Biochemist: The target is a lipoyl-binding domain, and the binder is an antibody Fv. The site is a patch of strands and loops that mixes hydrophobic, polar and charged side chains.

The target sequence is: MVKEVVMPKLSSTMKEGRIVKWLKKEGEKVQAGEPIVEIEAEKVTTKVEAPVSGTLEKILAPEGSTIPPGQPIALIREE

The starting design is: VH: EVQLVESGGGLVQPGKSLKLSCEASGFTFSDHIMHWVRQAPGRGLESVAYISDSGSSTKYADAVKGRFTVSRDNAKNLLFLQMNILKSEDTAMYYCARNKFGLDYWGQGTMVTVSS VL: DIQMTQSPSSLPASLGDRVTINCQASQDIYGALNWYQQKPGKAPKLLIYYANNLEDGVPSRFSGSGSGRDSSFTISSLESEDIGSYYCQQSLQQPWTFGPGTKLEIK

The predicted pose of the binder on its target:
């Protein structure tokens, strides 16, 4: 089953997040709660965690991308 | 206010070279991916080139690969497009555009006409 | 490259009409779809980003939607200032590619 990872809405005023760095590669195993990407929003850098355990199947938003909250940024194949 | 100003267009003969410039102001240029987009007269929009915020990564449309080179000087807020071996099909208005979600600011364009 | 198609290519409409323009990508684009307006002699202007987000300063009569490969753009009530060409563009994969455009005209 494929689960979308979305850009989180970290505050009611957040309009965008920037992908700073992917901490995992496509094809890499991940566990729920594990940091997978570092983002910058409202001048604060934070880490987004995998919502499920599985394989990081595809990165949709490459480093440097500016993404609105709720937009899919990666796909995890749940196992 | 965000401004993008292209320059360097003109009339050139096939096989010749031309270098376009785009001067950015009103934002932190080095934080933004930049694009060149062109539009042939009476035609639609066509992506030409992409350059990352640092300049370390570039991508090109197939029609211009090997002939065009995008570059930037972040200290001077300048974006460049070196166009070599120009062809009549390169005749177009050339825009520089800022990347955010989409291309949220565009210059007014500089016209390149390639004609014998 | 991701190919984009767009329909209709030309759209005559009356003031006050609800108009819809459709756009299709050659593959799933996960909502990475933007819409631009270009008035004659002017640079394009971003209206909608990531399928359904309205750019600041764009009137609320404009909206967008999309899923998978398919996207649509709607003007709820056409005004005379809306005449121009409209382009969709996928923003998933470089090079970003545009649809061929739709020319919106008042009949």
């Amino acid at each position: 089953m494929v689960k979308e990872v979305v850009m989180p809405k970290l505050s009611s005023t957040m309009k965008e997040g920037r992908i700073v760095k992917w901490l995992k590669k496509e094809g890499e195993k991940v566990q729920a709660g594990e940091p997978i990407v570092e983002i910058e929003a409202e001048k604060v850098t934070t880490k987004v965690e995998a919502p499920v355990s599985g394989t990081l199947e595809k990165i949709l938003a490459p480093e440097g991308s500016t993404i609105p909250p709720g937009q899919p940024i990666a796909l995890i194949r749940e196992e | 206010e965000v401004q993008l100003v292209e320059s360097g267009g003109g009339l050139v003969q096939p096989g010749k070279s031309l270098k376009l410039s785009c001067e950015a102001s009103g934002f932190t240029f080095s934080d933004h991916i930049m694009h060149w987009v062109r539009q042939a007269p009476g035609r639609g929009l066509e992506s030409v080139a992409y350059i990352s915020d640092s300049g370390s990564s570039t991508k090109y449309a197939d029609a211009v690969k090997g002939r065009f080179t995008v570059s930037r000087d972040n200290a001077k807020n300048l974006l460049f497009l070196q166009m070599n071996i120009l062809k009549s099909e390169d005749t177009a208005m050339y825009y520089c555009a800022r990347n955010k979600f989409g291309l949220d600011y565009w210059g007014q364009g500089t016209m390149v006409t390639v004609s014998s | 490259d991701i190919q984009m198609t767009q329909s209709p290519s030309s759209l005559p409409a009356s003031l006050g009409d609800r108009v819809t323009i459709n756009c299709q990508a050659s593959q799933d684009i996960y909502g990475a779809l933007n819409w631009y307006q270009q008035k004659p002699g002017k640079a394009p202007k971003l209206l909608i980003y990531y399928a359904n987000n309205l750019e600041d300063g764009v009137p609320s009569r404009f909206s967008g939607s999309g899923s998978g490969r398919d996207s649509s753009f709607t003007i709820s009530s056409l005004e005379s200032e809306d005449i121009g060409s409209y382009y969709c563009q996928q923003s998933l994969q470089q090079p970003w590619t545009f649809g061929p455009g739709t020319k919106l005209e008042i009949k």

How do they meet?

Structural biologist: Every structure here is modeled, and every verdict on binding is a prediction from the modeled interface, not a measurement. Numbering is sequential along each chain, and residues without a chain label are the target's. Heavy-chain Lys100 forms a salt bridge with Glu16 and rests on Thr66, while heavy-chain Phe101 covers Glu16, Thr66, Ile67 and Pro68. Light-chain Tyr49 and Tyr50 flank Pro68, and light-chain Tyr30 and Leu92 meet Leu60.

Biochemist: With that design as the reference, what does light-chain N53M in CDR-L2 do?

Structural biologist: It is predicted to weaken binding sharply. The asparagine only grazes Pro68, yet with methionine no reliable complex emerges. So slight a contact doesn't explain the loss.

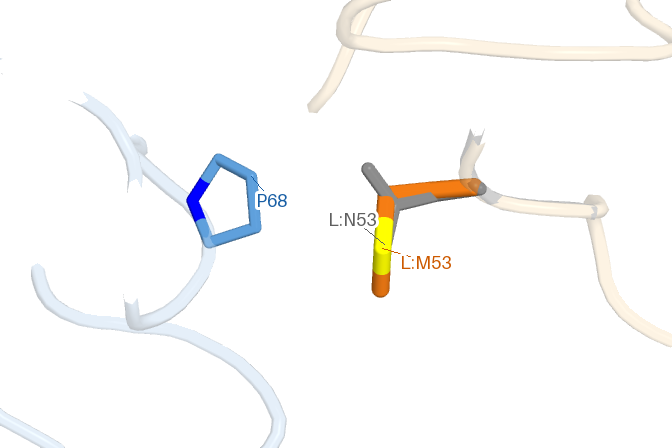
Light-chain N53M near Pro68, overlaid on the reference pose, with the old side chain gray, the new one orange and target residues blue. In every panel, a dashed line is a polar contact in that particular model; the text counts only contacts that most of the models share.

Biochemist: And heavy-chain D53L, in CDR-H2?

Structural biologist: Computed binding is essentially unchanged, so the reference stays. The aspartate has no consistent partner. Leucine settles against Gly64, as does heavy-chain Ile33, but the added contact brings no clear benefit here.

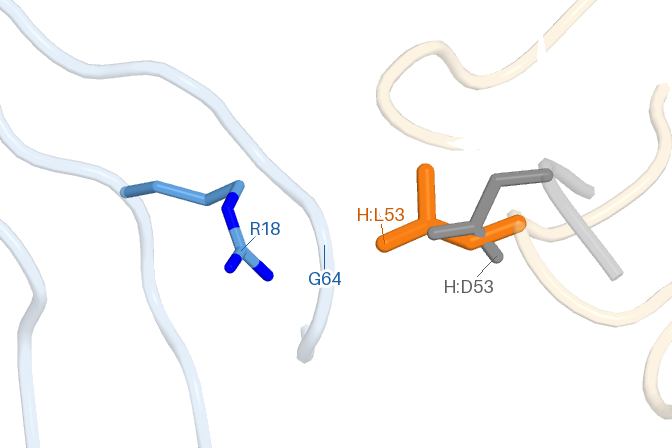
Heavy-chain D53L with Arg18 and Gly64.

Biochemist: What about heavy-chain F101E in CDR-H3 with light-chain G31K in CDR-L1?

Structural biologist: Computed binding goes down steeply, and the model cannot place the antibody with confidence. Glutamate would put a negative charge near Glu16 and the hydrophobic Ile67 and Pro68, where the ring used to sit. That seems unfavorable, but lysine replacing a glycine at the edge of Gln71 could also contribute.

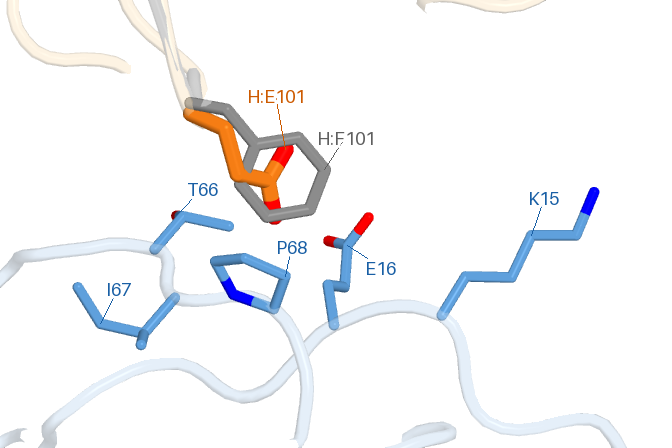
Heavy-chain F101E overlaid on the reference pose, with Glu16, Thr66, Ile67 and Pro68.

Biochemist: How does light-chain Y30F/L92N fare?

Structural biologist: The pair is predicted to weaken binding greatly, leaving no dependable pose. In the reference, the tyrosine lies against Leu60 and Leu75 and has a backbone hydrogen bond with Gln71, while the CDR-L3 leucine also touches Leu60. Polar asparagine may cover Leu60 poorly, though the missing tyrosine hydroxyl could matter too.

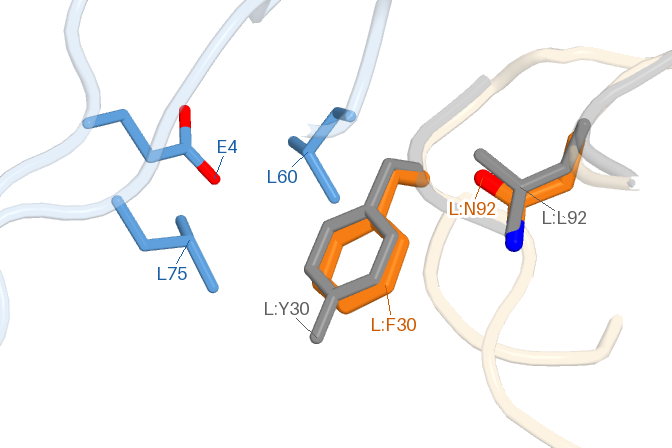
Light-chain Y30F/L92N overlaid on the reference pose, with Glu4, Leu60 and Leu75.

Biochemist: And heavy-chain I33S/K100S?

Structural biologist: Computed binding goes down a long way, and the docking becomes uncertain. Serine has neither the charge nor the reach for lysine's salt bridge with Glu16. The CDR-H1 isoleucine has no regular contact in this reference but may support nearby loops, so I can't divide the blame.

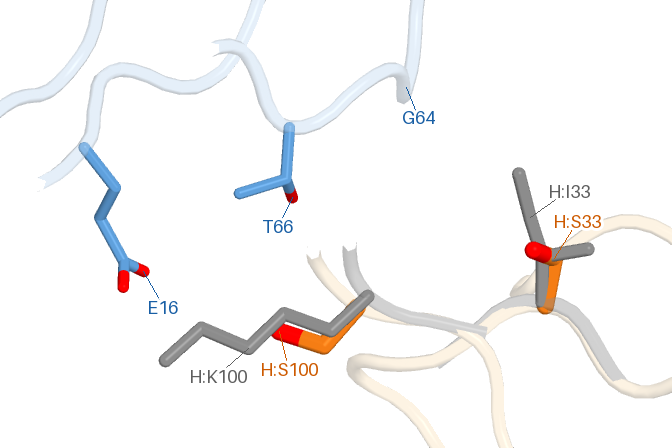
Heavy-chain I33S/K100S overlaid on the reference pose, with Glu16, Gly64 and Thr66.

Biochemist: Suppose heavy-chain D53L comes with F101L on the same chain?

Structural biologist: That is predicted to strengthen binding, and the variant becomes the reference. Heavy-chain Leu101 covers the same residues as the phenylalanine, heavy-chain Leu53 just brushes Arg18, and heavy-chain Lys100 comes off Thr66. Since D53L alone is neutral, the gain probably comes from F101L, by itself or in combination. A smaller hydrophobic side chain may fit more comfortably.

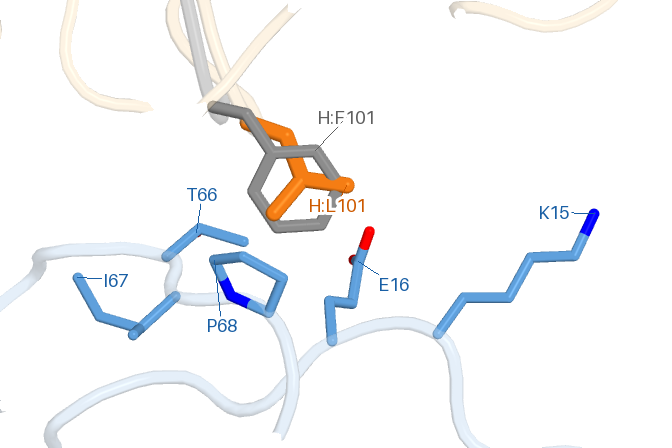
Heavy-chain F101L with Glu16, Thr66, Ile67 and Pro68.

Biochemist: What does heavy-chain N99E in CDR-H3 do on that background?

Structural biologist: Computed binding goes up, and the glutamate is carried forward. Unlike the asparagine, it reaches Ser65 and Thr66, though only lightly. Heavy-chain Ile33 now meets Ser65, and heavy-chain Leu101 gains a backbone hydrogen bond with Thr66. I infer that the loop seats better against this strand.

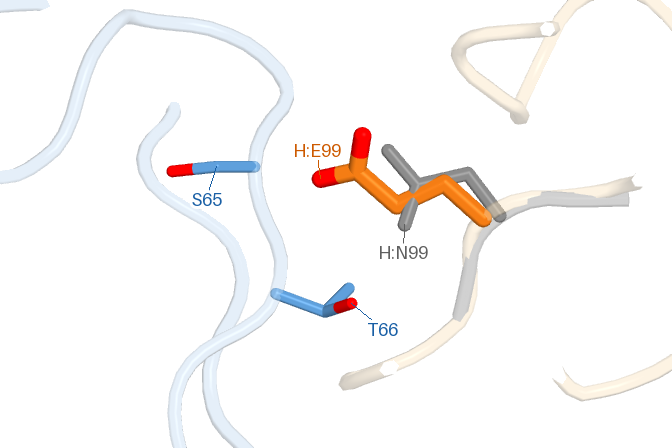
Heavy-chain N99E with Ser65 and Thr66.

Biochemist: And light-chain A32S, in CDR-L1?

Structural biologist: It is predicted to weaken binding substantially. Serine turns alanine's faint contact with Gln71 into a hydrogen bond, but heavy-chain Ile33 leaves Ser65, heavy-chain Leu53 loses its contact with Gly64, and the backbone bond to Thr66 disappears. The new bond may hold the antibody at an angle that suits the heavy chain poorly.

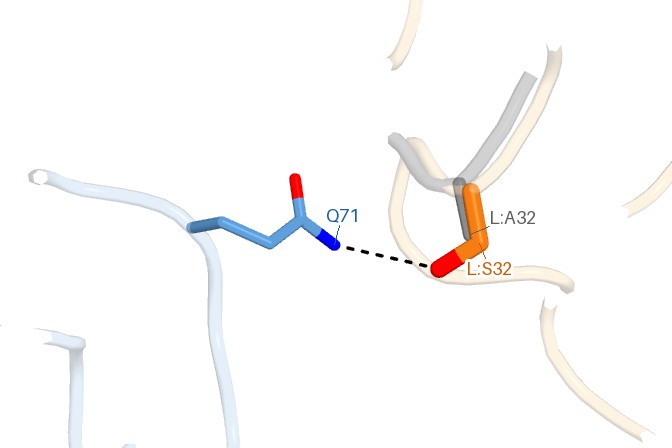
Light-chain A32S with Gln71.

Biochemist: What happens with heavy-chain L101F, restoring the original residue?

Structural biologist: Computed binding goes down. The ring touches the same residues but lacks the backbone bond to Thr66. Heavy-chain Lys100 also loses its close packing with Glu16, light-chain Tyr30 with Pro72, and light-chain Tyr49 with Pro68. This isolates the preference for leucine, perhaps because the larger ring holds the surfaces apart.

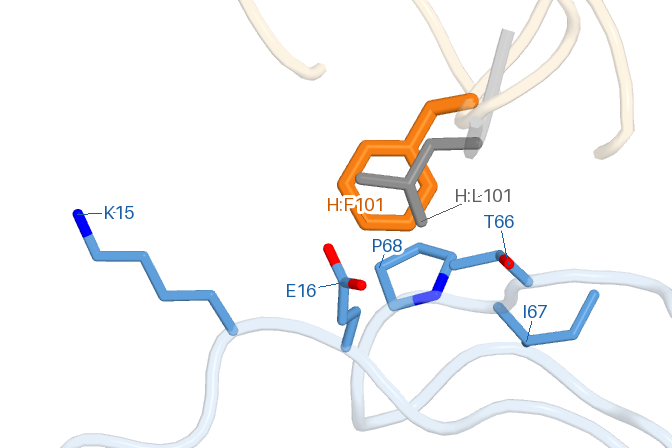
Heavy-chain L101F with Glu16, Thr66, Ile67 and Pro68.

Biochemist: How about heavy-chain L53P?

Structural biologist: Proline is predicted to weaken binding markedly. It touches Gly64 as leucine does, but the backbone bond to Thr66 goes, along with a salt bridge from light-chain Asp56 to Lys15. Its constrained backbone may reshape CDR-H2 and shift the whole antibody.

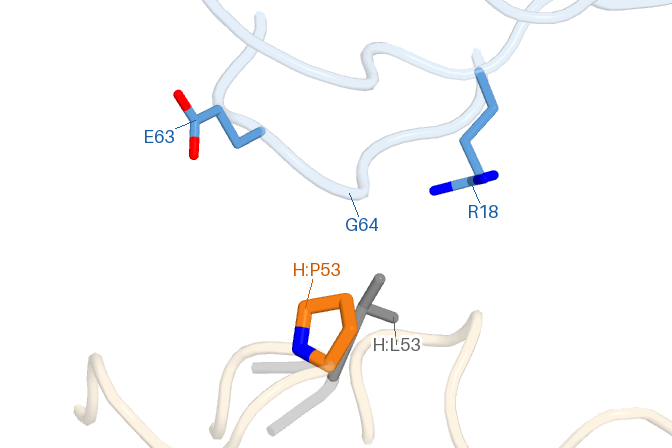
Heavy-chain L53P with Arg18, Glu63 and Gly64.

Biochemist: And light-chain I29L/Y50F?

Structural biologist: Computed binding goes up, making this the reference. Neither residue at light-chain position 29 engages the target, and the CDR-L2 phenylalanine lies against Ile67, Pro68 and Gln71 just as the tyrosine does. A less polar ring may suit that surface, or leucine may adjust CDR-L1 from within. The contacts don't settle it.

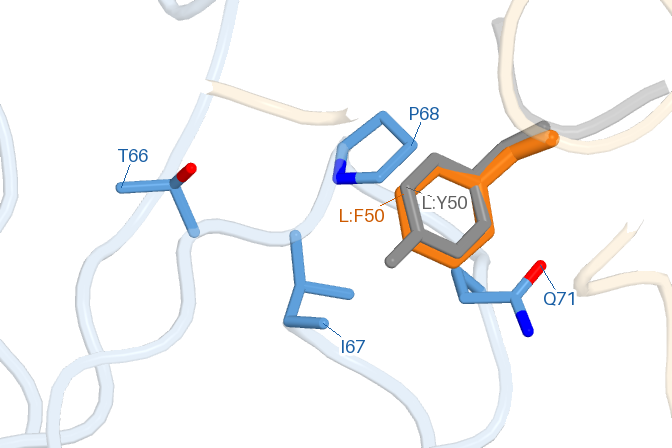
Light-chain Y50F with Ile67, Pro68 and Gln71.

Biochemist: What does heavy-chain L101Y give?

Structural biologist: It is predicted to weaken binding severely, with no trustworthy pose. Leucine's fit over Ile67 and Pro68 already looks better than phenylalanine's, and tyrosine adds further length and a hydroxyl that would be costly to bury without a partner.

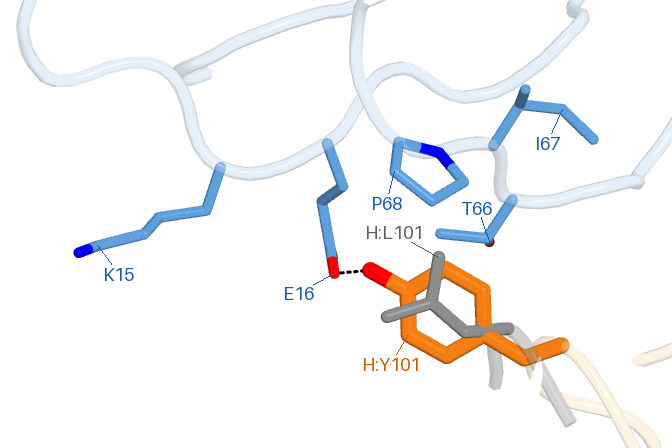
Heavy-chain L101Y overlaid on the reference pose, with Glu16, Thr66, Ile67 and Pro68.

Biochemist: And heavy-chain L53D/E99D?

Structural biologist: Computed binding goes down heavily. Heavy-chain Asp53 only skims Arg18 and Gly64, where leucine sits snugly on Gly64, and heavy-chain Asp99 loses glutamate's light touch on Ser65. Given the earlier neutral swap at position 53, I suspect the shorter acid at 99, but the background has changed and either could be responsible.

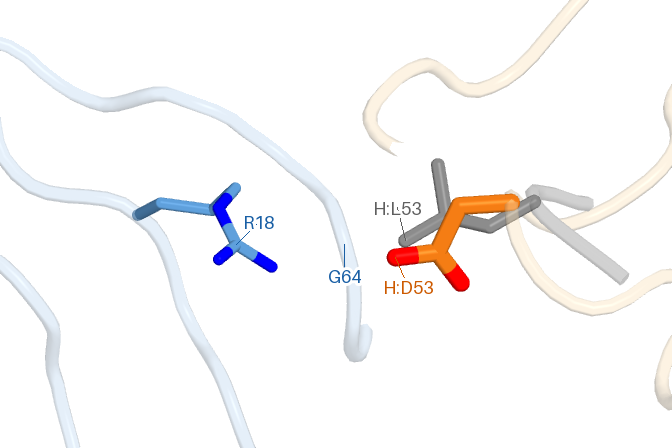
Heavy-chain L53D with Arg18 and Gly64.

Biochemist: What about heavy-chain H32N with light-chain F50Y?

Structural biologist: Together they are predicted to weaken binding. Neither residue at the CDR-H1 position holds a contact with the target. The restored tyrosine keeps Pro68 and Gln71 but loses Ile67. That fits a preference for phenylalanine, although tyrosine reaches Ile67 in an earlier reference and H32N could act indirectly.

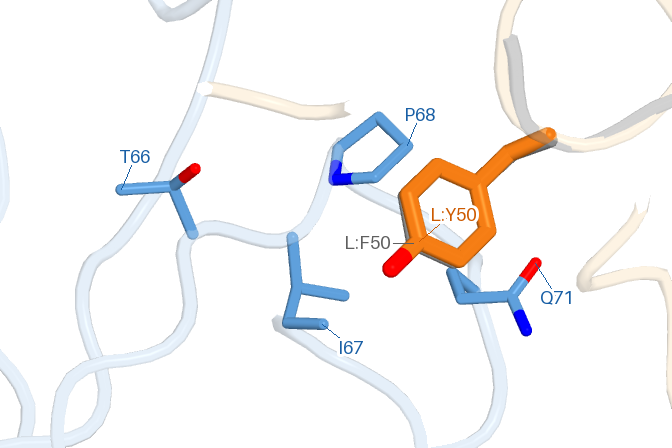
Light-chain F50Y with Ile67, Pro68 and Gln71.

Biochemist: And heavy-chain L53F with light-chain Y30F?

Structural biologist: Computed binding goes down considerably. The heavy-chain phenylalanine still meets Gly64. The light-chain one retains Leu60, Leu75 and the backbone bond with Gln71 but lets go of Pro72, and heavy-chain Leu101 loses its bond to Thr66. Both variants containing Y30F do badly, which suggests the hydroxyl helps, but each carries another substitution.

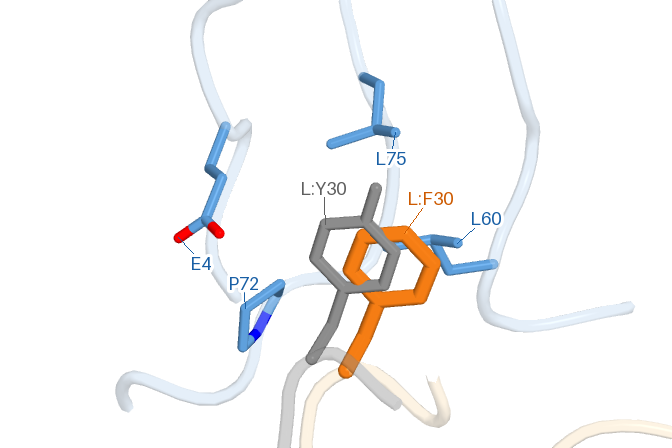
Light-chain Y30F with Leu60, Pro72 and Leu75.

Biochemist: How does heavy-chain I33T/L101H turn out?

Structural biologist: It is predicted to weaken binding drastically, and no convincing complex forms. In the reference, the isoleucine lies along Gly64 and Ser65, while the leucine covers the stretch from Thr66 to Pro68. Both replacements are more polar and probably cover those surfaces less well, though their effects can't be separated.

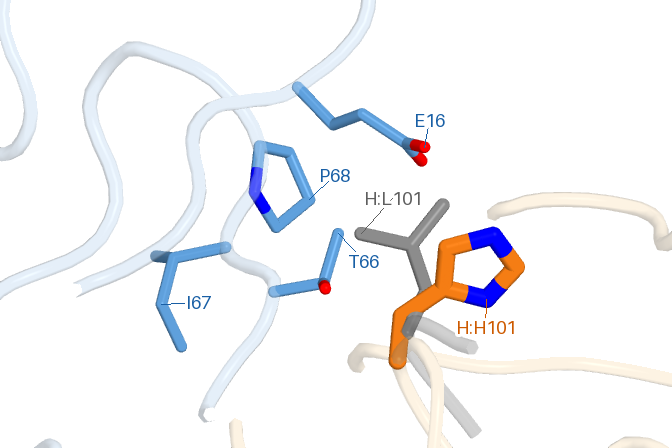
Heavy-chain I33T/L101H overlaid on the reference pose, with Glu16, Thr66, Ile67 and Pro68.

Biochemist: What does light-chain Y30S do?

Structural biologist: Computed binding goes down sharply. Serine hydrogen-bonds to Glu4 and still touches Pro72, but gives up Leu60, Leu75 and the backbone bond with Gln71. Heavy-chain Tyr50 picks up Pro62, heavy-chain Lys100 meets Thr66 and light-chain Ala32 meets Gln71, while light-chain Phe50 leaves Ile67 and the backbone bond to Thr66 breaks. Apparently these new contacts cannot replace a ring covering the target's leucines.

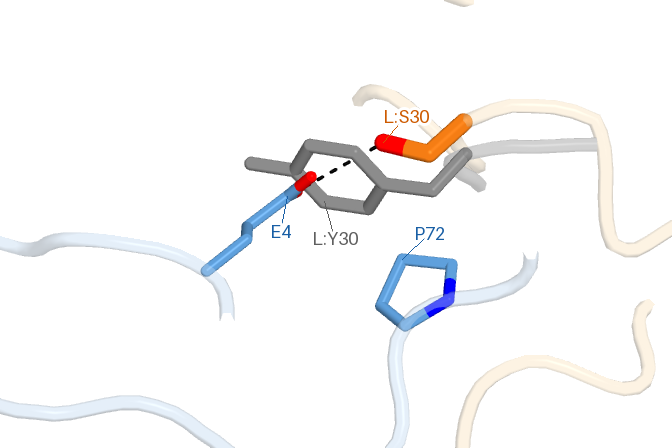
Light-chain Y30S with Glu4 and Pro72, the reference binder overlaid on the new pose.

Biochemist: And heavy-chain K100R?

Structural biologist: Arginine is predicted to strengthen binding, and it is kept. Like lysine, it lies against Glu16 and forms the salt bridge. Its guanidinium group may pair with the carboxylate more favorably, though the contacts alone show no difference.

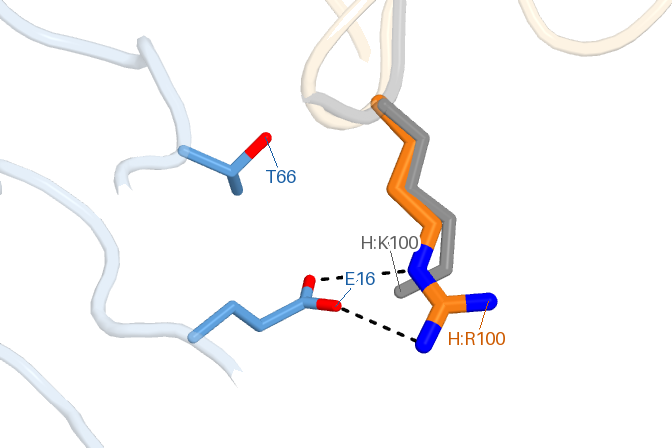
Heavy-chain K100R with Glu16 and Thr66.

Biochemist: Which design comes out best overall?

Structural biologist: That last variant, which combines heavy-chain D53L/N99E/K100R/F101L with light-chain I29L/Y50F. Its interface is confidently modeled, and its predicted binding is far stronger than the starting design's.

Its sequence is: VH: EVQLVESGGGLVQPGKSLKLSCEASGFTFSDHIMHWVRQAPGRGLESVAYISLSGSSTKYADAVKGRFTVSRDNAKNLLFLQMNILKSEDTAMYYCARERLGLDYWGQGTMVTVSS VL: DIQMTQSPSSLPASLGDRVTINCQASQDLYGALNWYQQKPGKAPKLLIYFANNLEDGVPSRFSGSGSGRDSSFTISSLESEDIGSYYCQQSLQQPWTFGPGTKLEIK

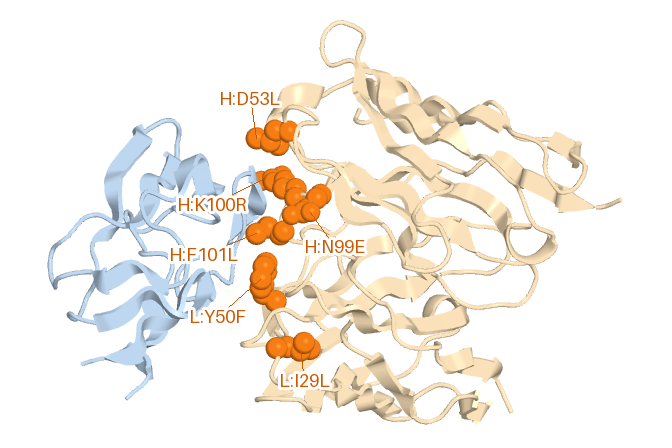
The final complex, with the target pale blue, the binder pale orange and side chains that differ from the start as orange spheres.

Biochemist: So what does this target want from a binder?

Structural biologist: The predictions favor a compact hydrophobic side chain over Thr66, Ile67 and Pro68, with leucine the best tried at heavy-chain 101. Beside it they favor a positive charge for Glu16 at heavy-chain 100, arginine over lysine, and glutamate at heavy-chain 99, which seems to help seat the loop. Aliphatic residues at heavy-chain 33 and 53 cover Gly64, though their individual value is less certain.

On the light chain, they favor tyrosine at 30 over Leu60 and Leu75, with leucine at 92 alongside, and aromatic rings at 49 and 50 around Pro68, probably phenylalanine at 50.

They disfavor aromatic or polar replacements at heavy-chain 101, proline at heavy-chain 53, methionine at light-chain 53, and serine at light-chain 30 or 32. Both serines gain a hydrogen bond while contacts are lost elsewhere, and the backbone bond to Thr66 disappears in several variants with weaker predicted binding. A new contact is best judged by what happens to the rest of the interface.